The target was a phage transcriptional activator of the RinA family from Megasphaera paucivorans, possibly a single domain of the protein. Its site combined helical surfaces rich in lysine and arginine with a loop at the C-terminus.

Target sequence: MKSMYHNDYVIVVKQYLRRYKEFGVYINNIHVAIEDIQDTMKLEGAPKVSVLSEAGGCGGSGKGISPQEVLYFSKESAPARIAELHKKLEEIEPTFNKLKNSLNTLDLEDRSLLMQKWVSGDSWEEVAREVNLSYASCRRRSNVLLEKLAIMIFGKNADDTNSKIIFVK

The starting design, a 78-residue minibinder: PSPKERSARPEYQDELGDFEHMMGRFAQMIREGTPEDGEAAMENLKGIARFYPHLDKAYIAREAAKIEALYEAVKAAQ

The binder's first helix ran from target W124 and Y135 past K14 and I11 to D8, while its second met the target's C-terminal loop, Q15 and R19. All structures and binding effects here were computed and await experimental confirmation. Each variant was built on the incumbent, the best design so far, and compared with it.

The first variant was E15Y/R25A. Binder E15 had only grazed target R18, whereas R25 had formed a salt bridge with target D8. Under this variant, interaction was predicted to be strongly disfavoured. No reliable pose emerged. Losing the bridge was a plausible cause, although the tyrosine could have contributed.

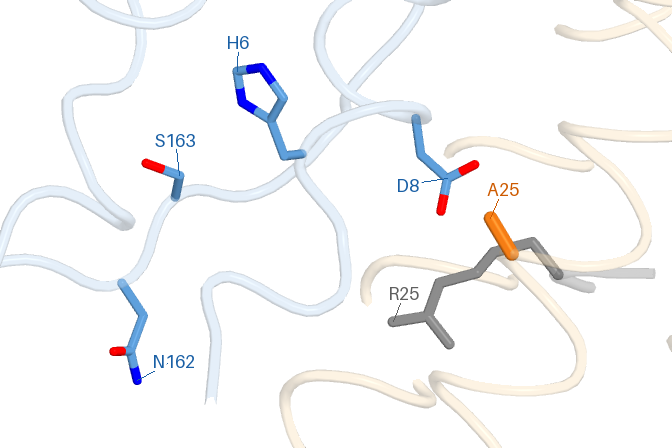
R25A near target H6, D8, N162 and S163, with the old side chain gray, the new one orange and target residues blue. Dashes in these pictures mark polar contacts in a single prediction; the text goes by what most predictions agree on, which may be fewer bonds.

R25P replaced the same partner of target D8 on its own. Modelled binding strength seemed far lower than the incumbent's, and the pose was unresolved. Proline lacks both the charge and a backbone amide hydrogen, so it probably removed the bridge and disturbed the helix.

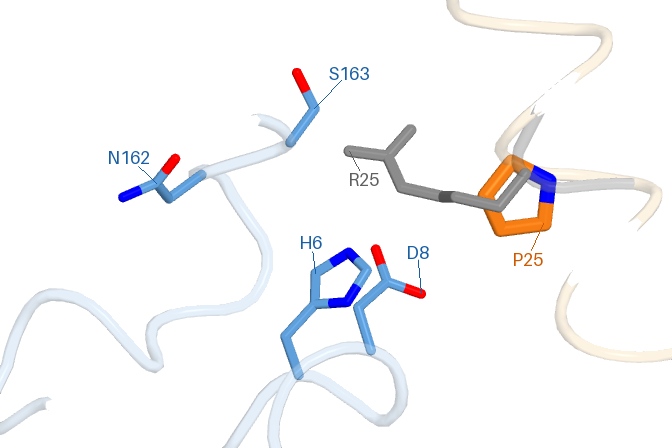
R25P overlaid on the incumbent's pose, near target H6 and D8.

Binder D14 had hydrogen-bonded to target W124 and paired with R139. Once D14W was in the sequence, predicted affinity was much lower. The binder found no dependable placement, presumably because a bulky, neutral indole could not replace a compact carboxylate beside arginine.

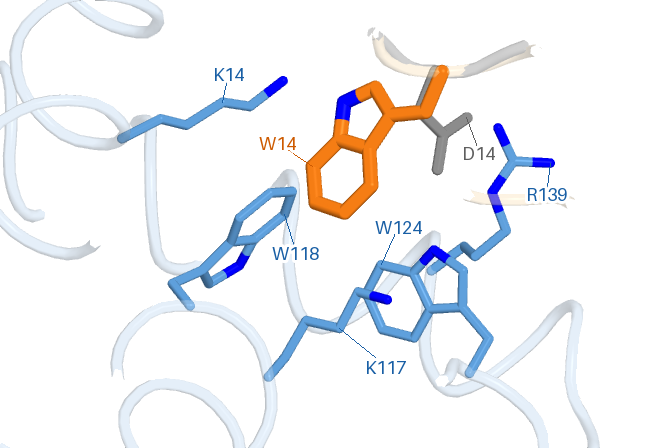
D14W overlaid on the incumbent's pose, near target K117, W124 and R139.

E11V/N44P altered both helices. Binder E11 had engaged target K117 and the W124 backbone, and N44 had hydrogen-bonded to the backbone of target I165 and F167. Computed binding deteriorated sharply, leaving no trustworthy pose. Neither new side chain can hydrogen-bond, so either might have been responsible.

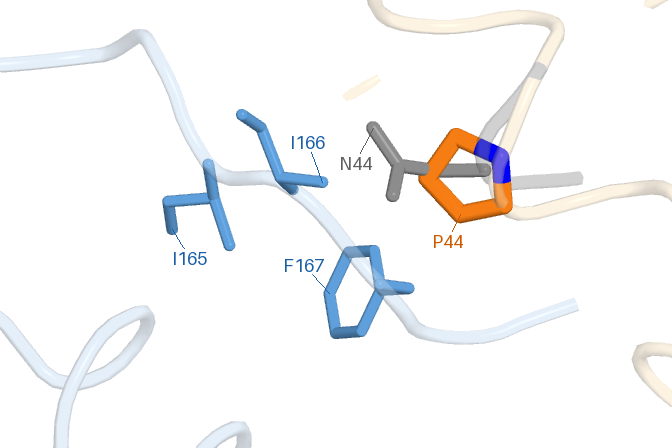
N44P overlaid on the incumbent's pose, beside target I165, I166 and F167.

N44S shortened that asparagine, which had also rested on target I166 and F167. The predicted interaction benefited, and this variant became the incumbent. Serine kept the packing and backbone hydrogen bond at target F167, while binder R25 gained contact with F167 and F51 with target R18. A smaller polar group may have let the partners settle more closely.

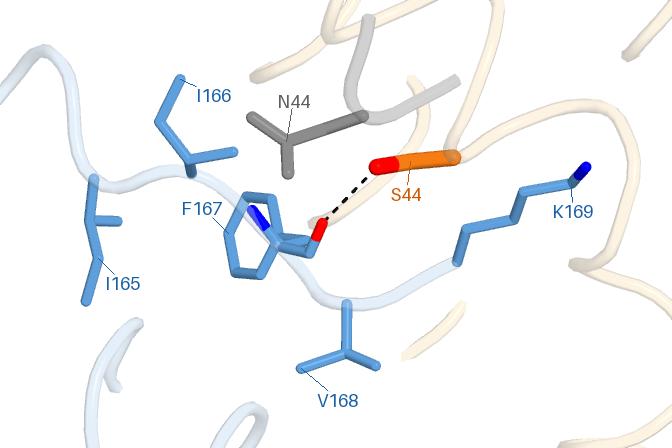
N44S beside target I165 through K169.

G17K/S44N replaced a glycine with no steady target contact and reverted the serine that had held target F167. Under this variant, modelled interaction was heavily disfavoured, with no convincing pose. Since the result was simply the starting design plus G17K, the lysine was implicated, perhaps through crowding or repulsion from the basic site.

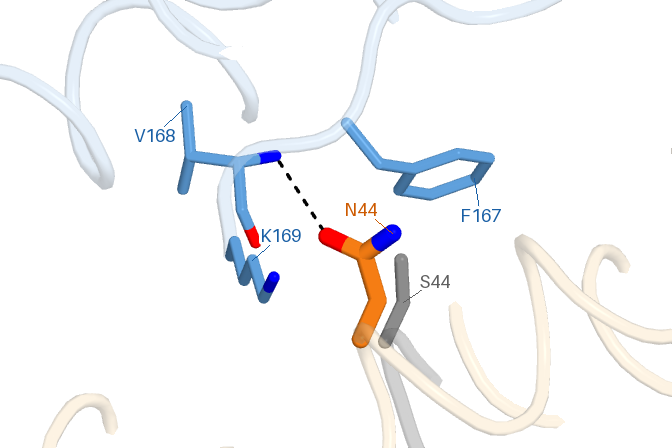
S44N beside target F167, V168 and K169.

In E15D/G17K/F51D, binder E15 had paired with target R18, G17 had lacked a steady partner, and F51 had lain against target Q15, R18, R19 and K169. Predicted binding strength seemed far below the incumbent's, and no pose was secure. The suspect lysine was present again, obscuring any cost of losing the aromatic ring.

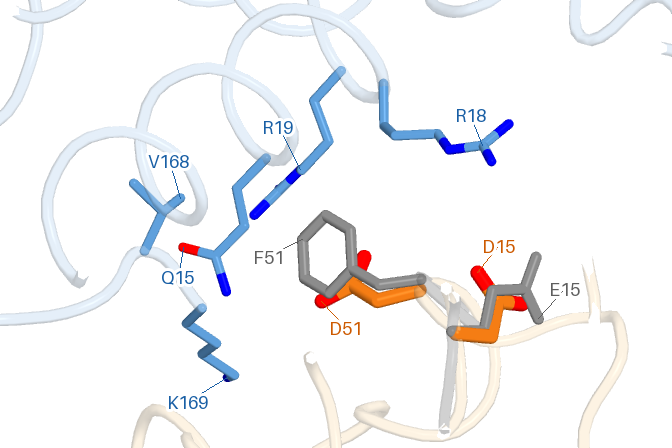
F51D and E15D overlaid on the incumbent's pose, near target Q15, R18 and R19.

Binder H21 had hydrogen-bonded to target D8 and leaned on I11. With H21Q in the sequence, expected affinity was lower. Glutamine kept both contacts, but the pose shifted, and binder M22, R25 and F26 all lost target F167. The rigid imidazole may have helped orient the helix.

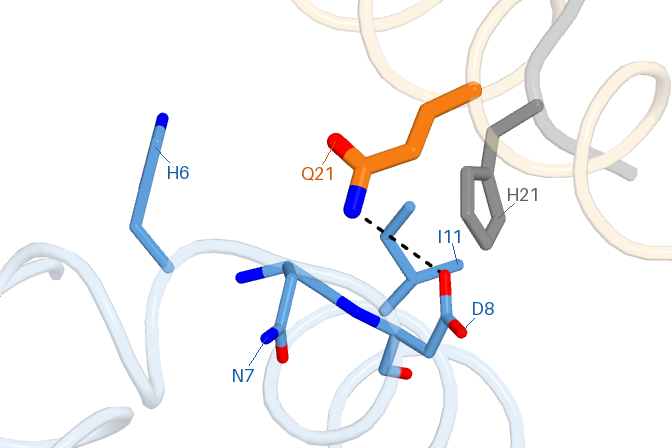
H21Q near target N7, D8 and I11.

E11K reversed the charge of the glutamate that had bound target K117 and W124. Predicted binding deteriorated severely, and the binder could not be placed reliably. A lysine facing target K117 probably turned attraction into repulsion.

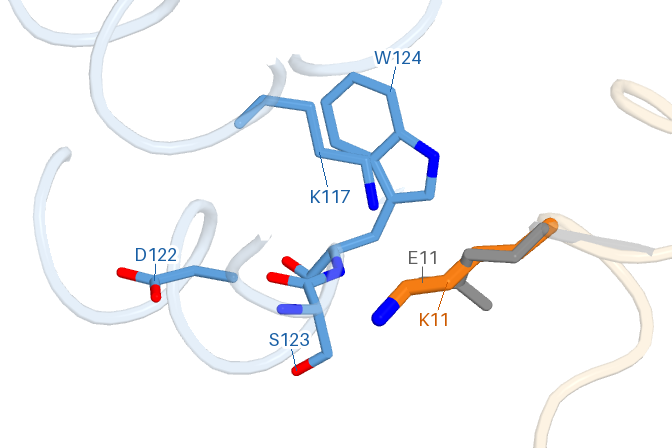
E11K overlaid on the incumbent's pose, near target K117 and W124.

R25Y/E43Q/F51L changed the binder's salt-bridge partners for target D8 and K169, along with the ring lying on target Q15, R18 and R19. The modelled interaction suffered greatly, yielding no credible pose. Two ion pairs were removed together with the ring, so the causes could not be separated.

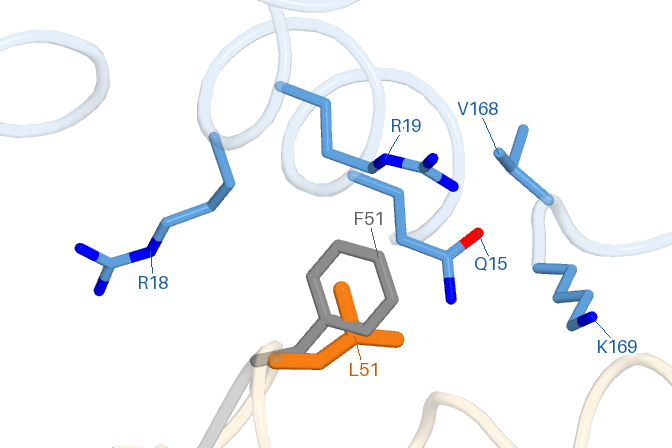
F51L overlaid on the incumbent's pose, near target Q15, R18, R19 and K169.

In D14N/A40T/S44M, binder D14 had paired with target R139, A40 had made no steady contact, and S44 had held the target F167 backbone. Under this variant, interaction was predicted to be strongly disfavoured, and the pose was indeterminate. Losing the charge or the hydroxyl could each have mattered.

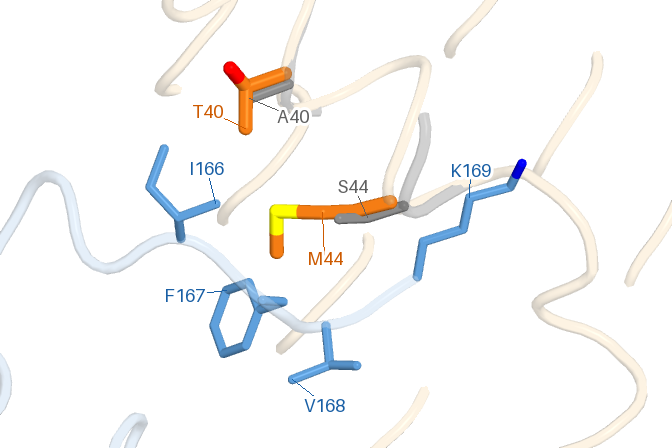
S44M and A40T overlaid on the incumbent's pose, near target I166 through K169.

T34F/A40M enlarged a loop threonine that had brushed target K164, together with the unengaged alanine. Computed binding strength seemed lower than the incumbent's. Phenylalanine found no steady partner and methionine only skimmed target I165. The added hydrophobic surface apparently bought little, though the contacts did not explain the decline.

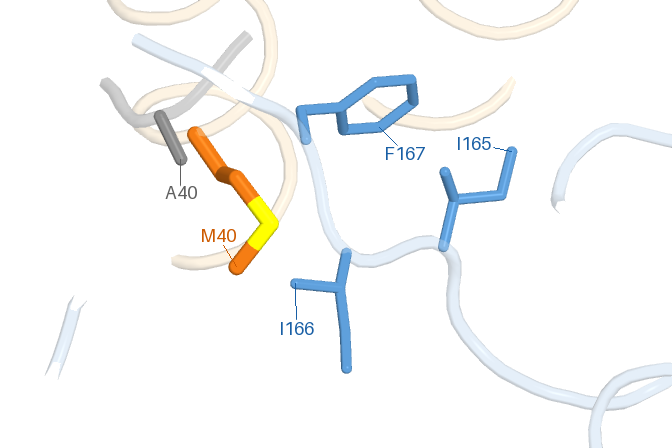
A40M near target I165, I166 and F167.

In P10Q/D37W/K46F, binder P10 had rested on target W124, Y135 and R139, D37 had paired with target K164, and K46 had touched target K169. With these substitutions, predicted affinity was lower. Glutamine hardly reached target R139, tryptophan lay on N162 and S163, and phenylalanine stayed on K169. The pose shifted, and a new hydrogen bond from the binder's F51 backbone to target R18 apparently did not offset two lost salt bridges and reduced packing on target F167.

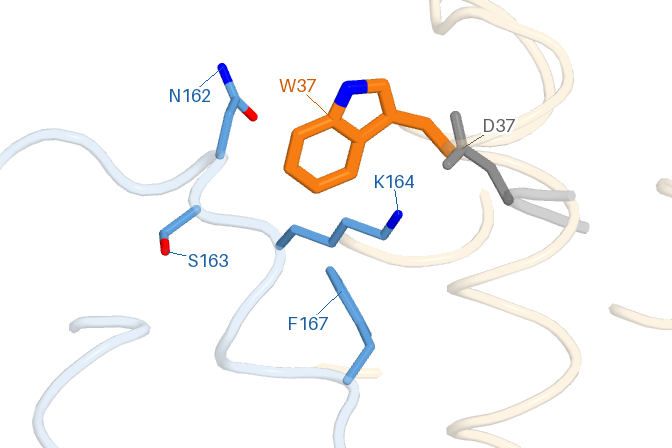
D37W near target N162, S163 and K164.

Q13R/S44N/F51N changed a glutamine without steady contacts, the serine on target F167 and the ring spanning target Q15, R18, R19 and K169. Modelled binding deteriorated. R13 remained unengaged, N44 merely grazed the target loop, and N51 kept only target Q15. The pose moved and binder M22 and R25 left target F167, so thinner packing was a likely cause.

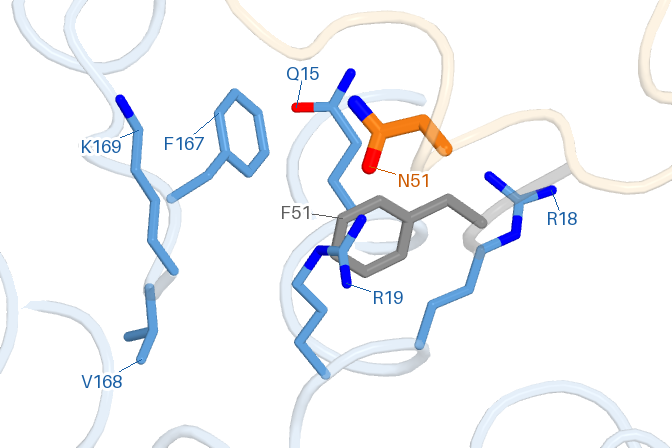
F51N near target Q15, R18, R19 and K169.

In P10D/E11D/M22I, binder P10 had lain on target W124, Y135 and R139, E11 had bound target K117 and W124, and M22 had touched target I11 and F167. The predicted interaction benefited greatly, making this the incumbent. D10 hydrogen-bonded to target Y135, D11 retained K117 and hydrogen-bonded to W124, and I22 kept F167. Binder R6 and S7 also engaged target Y135 and W124, respectively, although the bridges to target K164 and K169 lapsed. Short carboxylates plausibly suited this basic, aromatic patch, but no substitution could be credited alone.

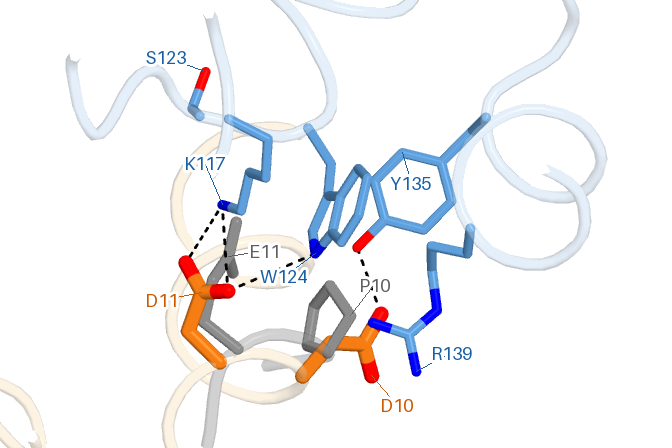
P10D and E11D near target K117, W124, Y135 and R139.

S7D/E15D replaced the serine bonded to the target W124 backbone and the glutamate paired with target R18. Under this variant, modelled interaction was favoured, and both substitutions were carried forward. D7 hydrogen-bonded to the backbone of target W124 and E125 and nestled against S123, W124 and Y135. D15 kept its salt bridge, while binder P53 took over from F51 in packing on target R18. A carboxylate can accept bonds from adjacent backbone amides, which may explain the gain, although D7 was not tested alone.

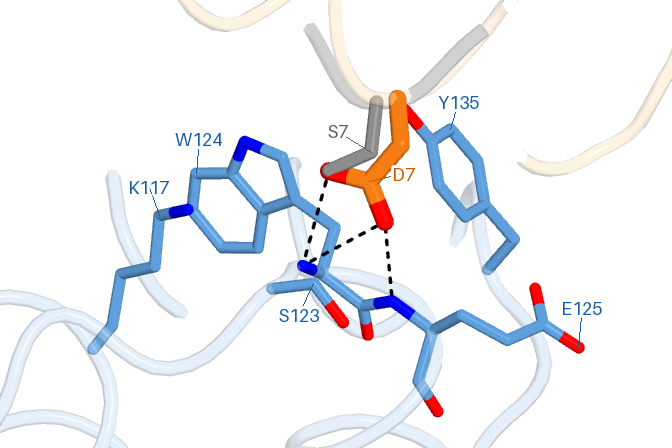
S7D near target S123, W124, E125 and Y135.

In P3Y/R25K/S44Y, binder P3 had grazed target E125, R25 had engaged target D8 and F167, and S44 had held the target F167 backbone. Predicted binding strength seemed lower than the incumbent's. Y3 packed on target E125 and Y44 on I166 and F167, but the backbone hydrogen bond was gone, and K25 kept only the bridge to target D8. The new packing apparently fell short of these losses.

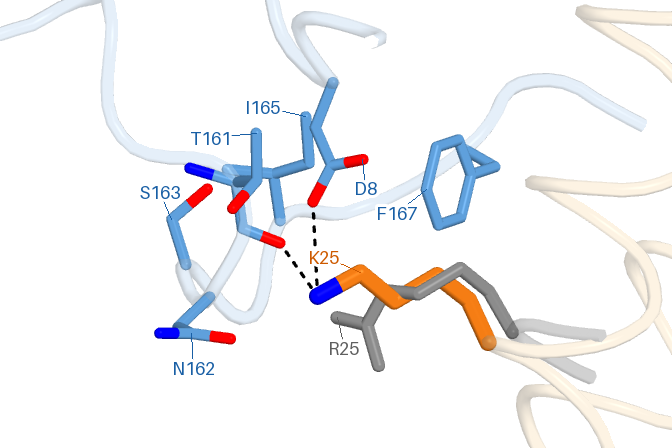
R25K near target D8 and F167.

The best design overall therefore carried S7D/P10D/E11D/E15D/M22I/N44S. It had a confidently modelled interface and was predicted to bind far better than the starting design.

Final sequence: PSPKERDARDDYQDDLGDFEHIMGRFAQMIREGTPEDGEAAMESLKGIARFYPHLDKAYIAREAAKIEALYEAVKAAQ

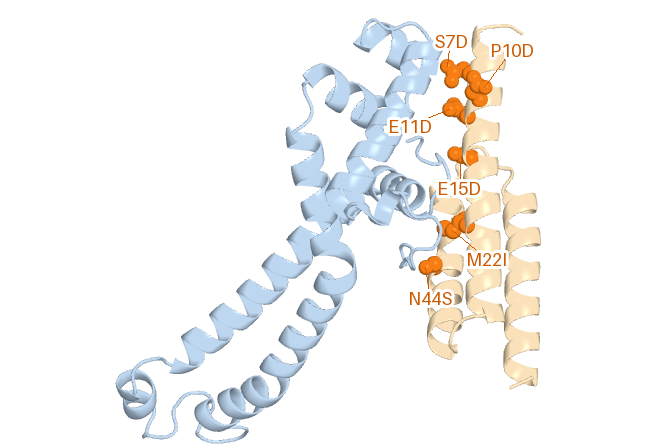
The final complex, with the target pale blue, the binder pale orange and side chains differing from the start as orange spheres.

The predictions favoured an acidic face on the binder's first helix: aspartate at 7 for the target backbone at W124 and E125, at 10 and 14 for target R139, at 11 for K117, at 15 for R18 and at 18 for K14. Further along, binder H21 and R25 served target D8, while I22, R25, F26 and M29 gathered around target F167. On the second helix, the models preferred a small hydrogen-bonding residue at 44 for the F167 backbone, and retained an acid at 37 for target K164 and phenylalanine at 51 for target Q15 and R19.

The predictions argued against lysine at binder 11 or 17, tryptophan at 14, proline at 25 and glutamine at 21. With less certainty, because the substitutions came in combinations, they also disfavoured bulk at 34, 40 and 44, and any variant that loosened the packing around target F167.